# Mutating a minibinder against the TAX4 EH domain

The target is the EH domain of Saccharomyces cerevisiae protein TAX4.

Target sequence: ANEDDESHLQPLNLPQDGLMLNLVVKDIWYRSNLPRDLLVQIYNMVDTRKDGTLDRKSFIVGMWLVDQCLYGRKLTNELDQRVWNSVDGYV

Starting binder: MSGELSEDMVEITNKVFELKAGGLSSKERREMLREIKAELKDLIKKTGRPRYYVLLDFVEDEENQ

Predicted starting complex, target first:
Amino acid sequence: ANEDDESHLQPLNLPQDGLMLNLVVKDIWYRSNLPRDLLVQIYNMVDTRKDGTLDRKSFIVGMWLVDQCLYGRKLTNELDQRVWNSVDGYV
Amino acid sequence: MSGELSEDMVEITNKVFELKAGGLSSKERREMLREIKAELKDLIKKTGRPRYYVLLDFVEDEENQ
Repeated sequence: ANEDDESHLQPLNLPQDGLMLNLVVKDIWYRSNLPRDLLVQIYNMVDTRKDGTLDRKSFIVGMWLVDQCLYGRKLTNELDQRVWNSVDGYV
Repeated sequence: MSGELSEDMVEITNKVFELKAGGLSSKERREMLREIKAELKDLIKKTGRPRYYVLLDFVEDEENQ
């Protein structure tokens, strides 16, 4: 008797509606030419799910942070809650 | 400074998100790529913001797939 092929079902968390894989996020953000350490910091700041994906809100805030860094602004240690609330008003 | 989210930035970023996370059919994907690319080029022309160059570079590679 042959085998279990169910092991190929393990990526059930990927891709889900309304979630973007971290690999895709990194692909987009690497095109910014920002230092990789900075992009990792940005990702960690917006990664609310901690499951290898970003939701829509986190991706939008992350893109905003990437843009801020491209304009030479420095990241703070924590993201202002008002930024998160502002995105809620748009999406 | 920290509250400088524009409606245009949010709107186009949301569309890029939908491209990869929205479960689009092949037809919907092609139509959305066309729309996103045109909007990004217009935004670049109007604003010159680096974020739109980042997104356009990604979208053009996606178009080749």

All structures and effects here are computed rather than measured, resting on predictions of how well the two chains fit together.

## F17H + K20F + R49F

Is F17H + K20F + R49F expected to increase affinity? No, a decrease is expected, so the starting design remains the incumbent, the best so far. H17 keeps phenylalanine's place against target M20, R56 and F59 and adds hydrogen bonds to the target backbone. F20 still meets target M20 and V24, but F49 loses arginine's salt bridge to target D67. No single mutation can be blamed.

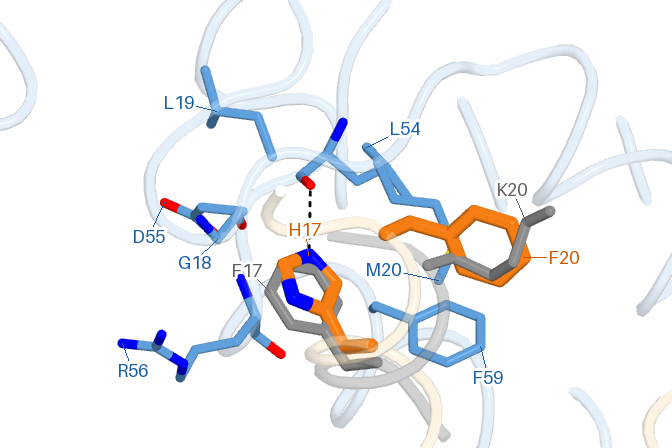
F17H + K20F near target M20, R56 and F59, with old side chains gray, new ones orange and target residues blue. Each close-up shows one of several predicted models, with close polar atoms joined by dashes; the discussion ignores those that don't recur across predictions.

## E4T + E18D

Does E4T + E18D affect binding? It doesn't appear to in the prediction, and the incumbent stays. In the binder's opening loop, T4 loses glutamate's salt bridge to target R73 and only grazes target W64. The shorter D18 still pairs with target R56. The R73 bridge seems dispensable.

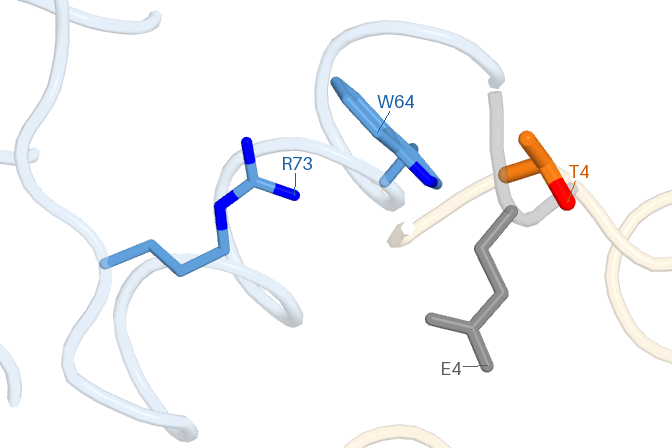
E4T beside target W64 and R73.

## F58L + D61W

What happens to binding with F58L + D61W? Predicted binding falls sharply, and the variant is dropped. In binder helix 3, F58 and D61 both lie against target R31, with D61 forming a salt bridge. Both replacements leave R31 as the binder shifts: L58 meets target M20, I28 and F59, and W61 meets target V24 and I28. Losing this aromatic and acidic hold on the arginine plausibly explains the fall.

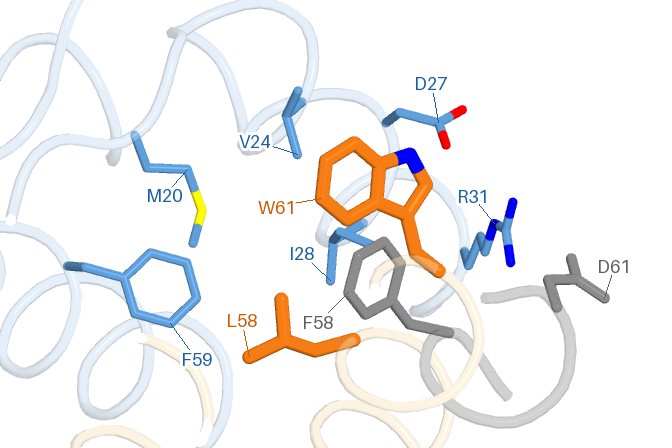
F58L + D61W near target V24, I28 and R31.

## L5V + V10Y + L55W

Up, down or flat: where does L5V + V10Y + L55W take binding? Flat, by prediction, so the incumbent holds. V5 stays against target W64 and V87, Y10 adds target V87, and W55 extends beyond target M63 to I28, V66 and L70. The extra bulk fits without net benefit.

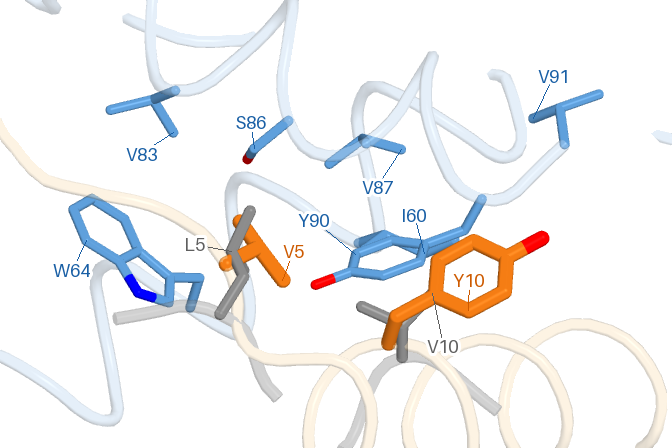
L5V + V10Y among target I60, W64, V87 and Y90.

## E4G + V10I

With E4G + V10I, would the complex be more or less stable? It is predicted to be about equally stable, and neither mutation is kept. G4 gives up the salt bridge to target R73, while I10, in helix 1, preserves valine's hydrophobic contacts with target I60 and Y90.

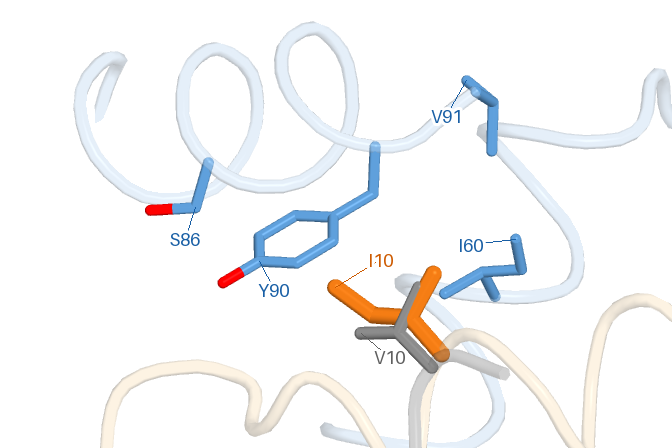
V10I beside target I60 and Y90.

## G3L + V10M

Is G3L + V10M expected to raise affinity? No change is expected, and the incumbent stays. L3 touches target D80, where glycine had no lasting partner. M10 retains target I60 and Y90 and adds V87, suggesting that this patch accepts hydrophobic side chains of several shapes.

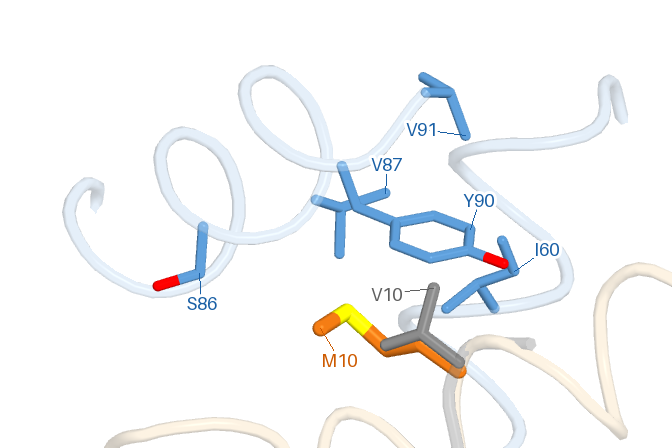
V10M near target I60, V87 and Y90.

## T13E + P50F

Does T13E + P50F alter binding? The prediction suggests not, so neither is adopted. T13 touches target F59, I60 and M63, whereas charged E13 keeps only M63. F50 retains proline's contacts with target L70 and Y71 and adds a backbone hydrogen bond to Y71. A loss and a gain may cancel.

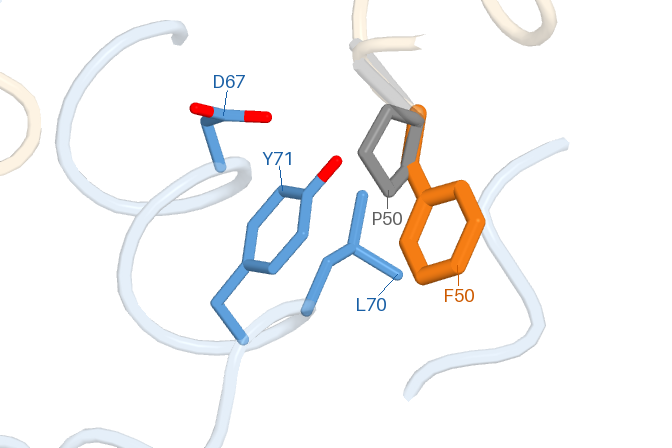
P50F beside target D67, L70 and Y71.

## M9F + E18Q + R49L

What does M9F + E18Q + R49L do to binding? Predicted binding stays put, as does the incumbent. F9 rests on target M63 and W64 as methionine did. Q18 and L49 lose salt bridges to target R56 and D67 respectively, though L49 still touches target Y71. Neither bridge looks essential.

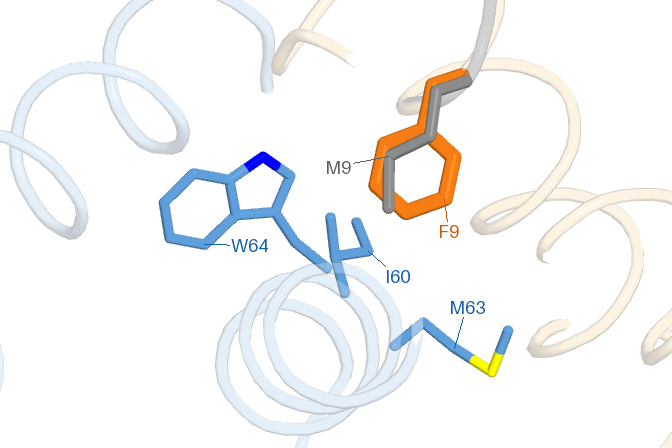
M9F near target I60, M63 and W64.

## N14Y + D57Y

Does N14Y + D57Y send binding up, down or leave it flat? Far down in the prediction, and the pair is discarded. Y14 still touches target R56 but loses asparagine's hydrogen bond. Y57 remains against target R31 without aspartate's salt bridge. Large rings may suit these arginine sites poorly, though either mutation could dominate.

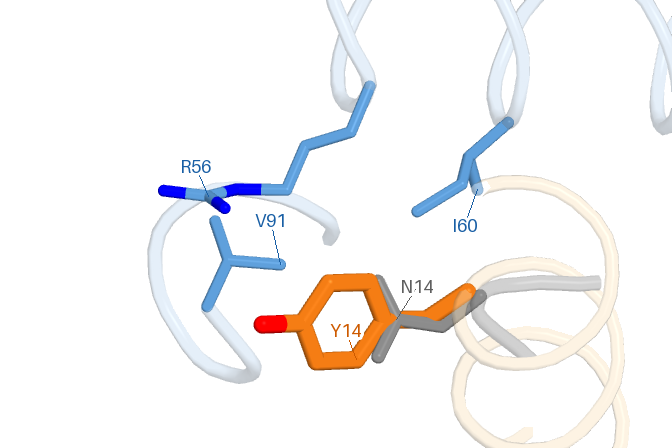
N14Y beside target R56, I60 and V91.

## M9F + D57S

Would M9F + D57S make the complex more or less stable? About equally stable, as modelled, leaving the incumbent in place. F9 again keeps target M63 and W64. S57 trades the salt bridge to target R31 for a hydrogen bond, so a small polar group may suffice there.

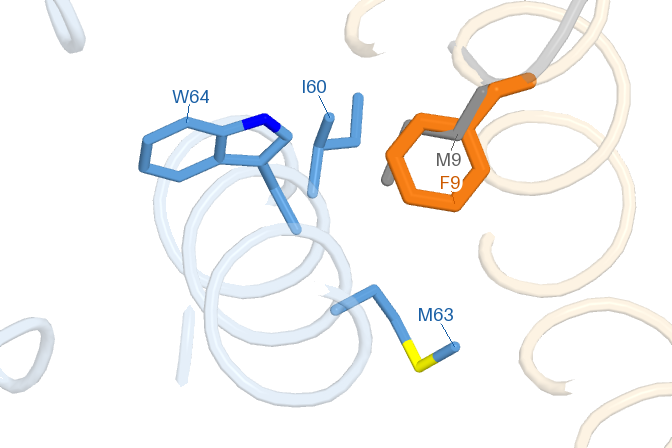
M9F with target I60, M63 and W64.

## M9F + E18D

Should M9F + E18D increase affinity? No change is expected, and neither is retained. F9 preserves the contacts with target M63 and W64, and D18 the salt bridge to target R56. Both conserve the original chemistry, which may explain the tie.

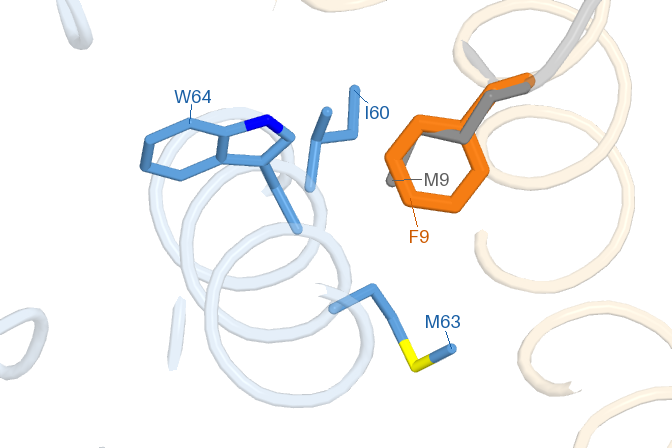
Target I60, M63 and W64 around binder M9F.

## L5P + E7K

Does L5P + E7K affect binding? It seems to: predicted binding improves, and this variant becomes the incumbent. P5 keeps leucine's contacts with target W64 and V87, adds V83, and moves its backbone hydrogen bond from target Y90 to S86. K7 lies against target Y90 as glutamate did. Proline may stiffen the loop over this hydrophobic patch, but the charge reversal could also contribute.

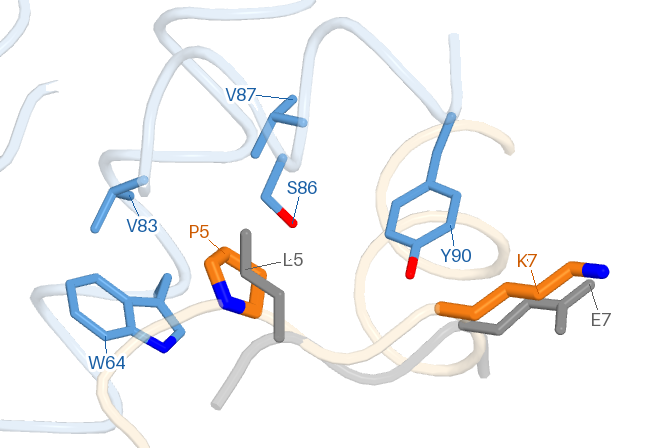
L5P + E7K near target W64, V83, S86 and Y90.

## K7F + N14H

What happens to binding if K7F + N14H goes in? Predicted binding drops steeply, so the incumbent stands. F7 still meets target Y90, and H14 keeps the hydrogen bond to target R56. Elsewhere, binder P5 loses target V87 and binder M9 loses target I60. Contacts at the mutated positions do not explain so large a drop.

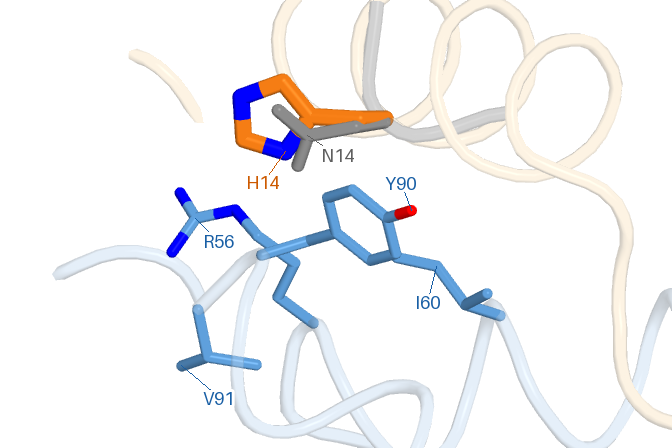
N14H near target R56, I60 and Y90.

## M1F + V10M + R51H

Up, down or flat for M1F + V10M + R51H? Predicted binding goes down, and the variant is set aside. F1 leaves target Y71 and spreads onto W64, L65, K74 and L75, while M10 adds target V87. H51 replaces the salt bridge to target D67 with a hydrogen bond. Binder P5 and K7 lose target V87 and Y90 respectively, so the new packing may cost existing contacts.

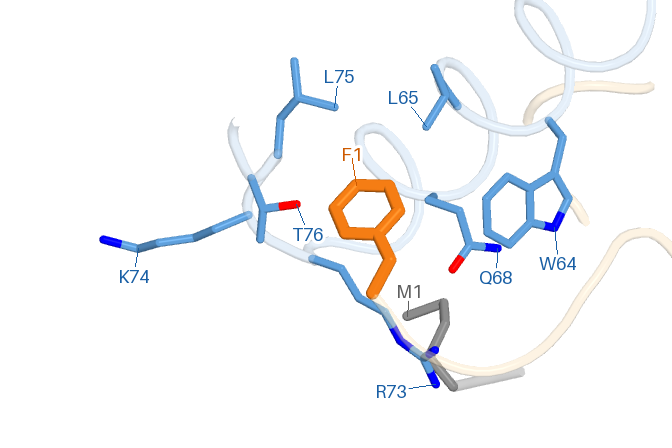
M1F near target W64, Q68 and R73, with the old binder overlaid on the new pose.

## M1N + E11L + N14A

Would M1N + E11L + N14A leave the complex more or less stable? Slightly more stable, by prediction, making this the incumbent. N1 gives up methionine's contacts with target Q68, Y71 and R73. L11 brushes target Y90, where glutamate had no regular contact, and A14 loses the hydrogen bond to target R56. These contacts do not explain the small gain.

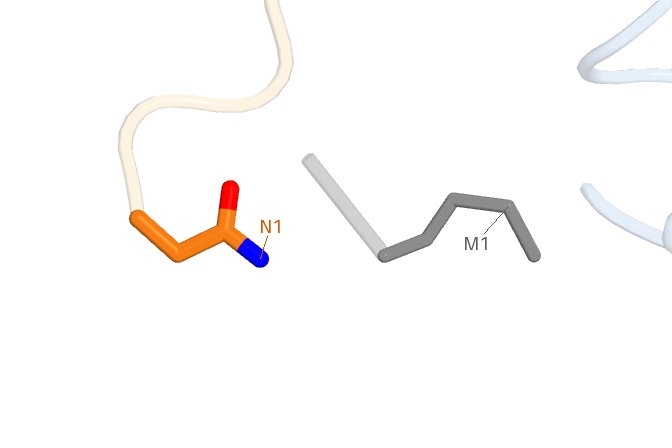
M1N, with the old binder overlaid on the new pose and no target residue close enough to draw.

## V10I + F17E

Is V10I + F17E expected to strengthen binding? No, weakening is expected, and the incumbent remains. I10 keeps valine's partners. E17 loses phenylalanine's packing against target L19 and D55 and forms a salt bridge to target R56, while binder E18 loses its own. A carboxylate probably covers this partly hydrophobic site less well than a ring.

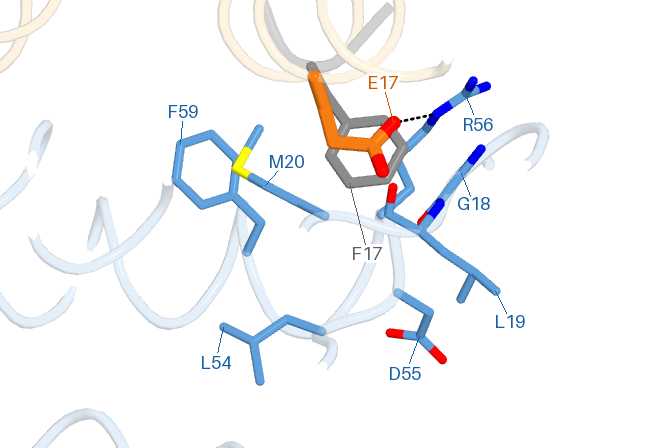
F17E among target L19, M20, R56 and F59.

## E4T + R51G

Does E4T + R51G change binding? Apparently so: predicted binding improves, and both mutations join the incumbent. T4 reaches target R82 and V83 as well as S86, which glutamate already touched. G51 loses arginine's salt bridge to target D67 but keeps the backbone hydrogen bond, and binder M9 and R49 now settle against D67. Glycine may make room for them. E4T gave no gain alongside E18D, but the loop has since changed, so the credit cannot be divided.

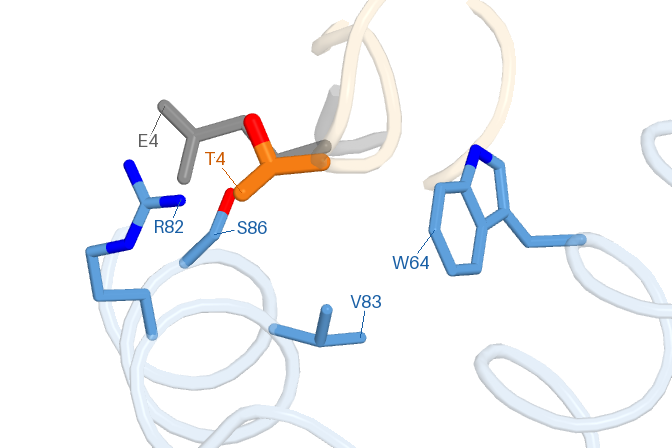
E4T beside target R82, V83 and S86.

## V10I + F17H

What becomes of binding with V10I + F17H? Predicted binding holds steady, and the incumbent is unchanged. I10 keeps target I60, V87 and Y90. H17 preserves phenylalanine's packing and adds hydrogen bonds to the backbone of target L54 and R56. This suggests that F17H alone did not cause the earlier decline with K20F + R49F, although the backgrounds differ.

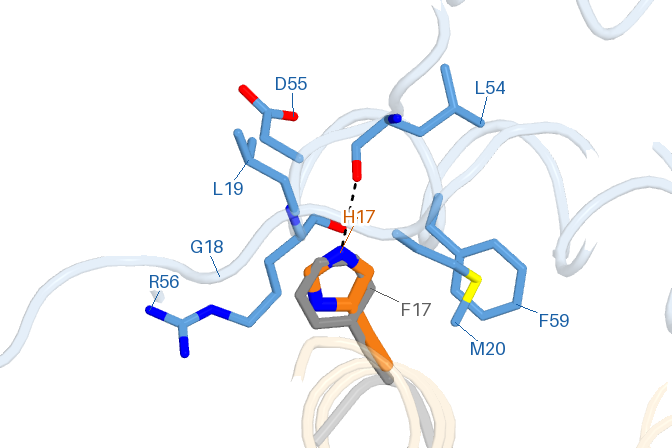
F17H among target M20, L54, R56 and F59.

## What the target wants from a binder

The best design carries M1N + E4T + L5P + E7K + E11L + N14A + R51G and is predicted to bind far better than the start.

Final binder: NSGTPSKDMVLITAKVFELKAGGLSSKERREMLREIKAELKDLIKKTGRPGYYVLLDFVEDEENQ

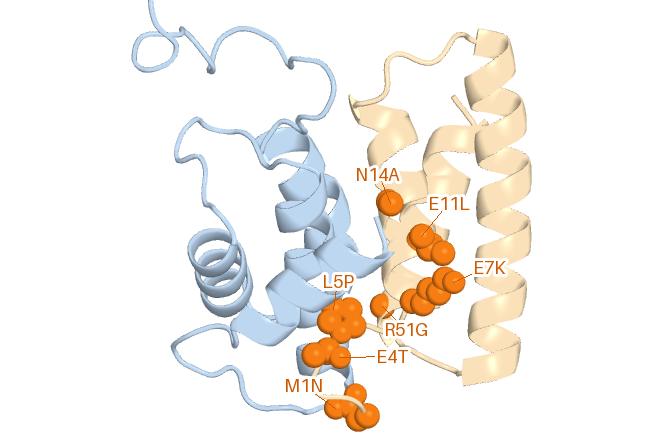
The final complex, with the target pale blue, the binder pale orange and mutated side chains as orange spheres.

In binder helix 1, the predictions favor a ring at 17 against target M20, R56 and F59, and hydrophobic side chains at 9 and 10 against target W64, I60, V87 and Y90. Enlarging those two brings no evident gain. Position 14 seems best kept small. In helix 3, they favor retaining F58 and D61 against target R31, with aspartate or serine at 57.

The clearest predicted gains come as pairs: P5 with K7, and T4 with G51. Both bring the opening loop against target V83. Salt bridges from binder positions 4, 18, 49 and 51 appear optional.

The predictions argue against glutamate at 17, rings at 14 or 57, and replacing F58 and D61 together, though each warning rests on variants with several mutations.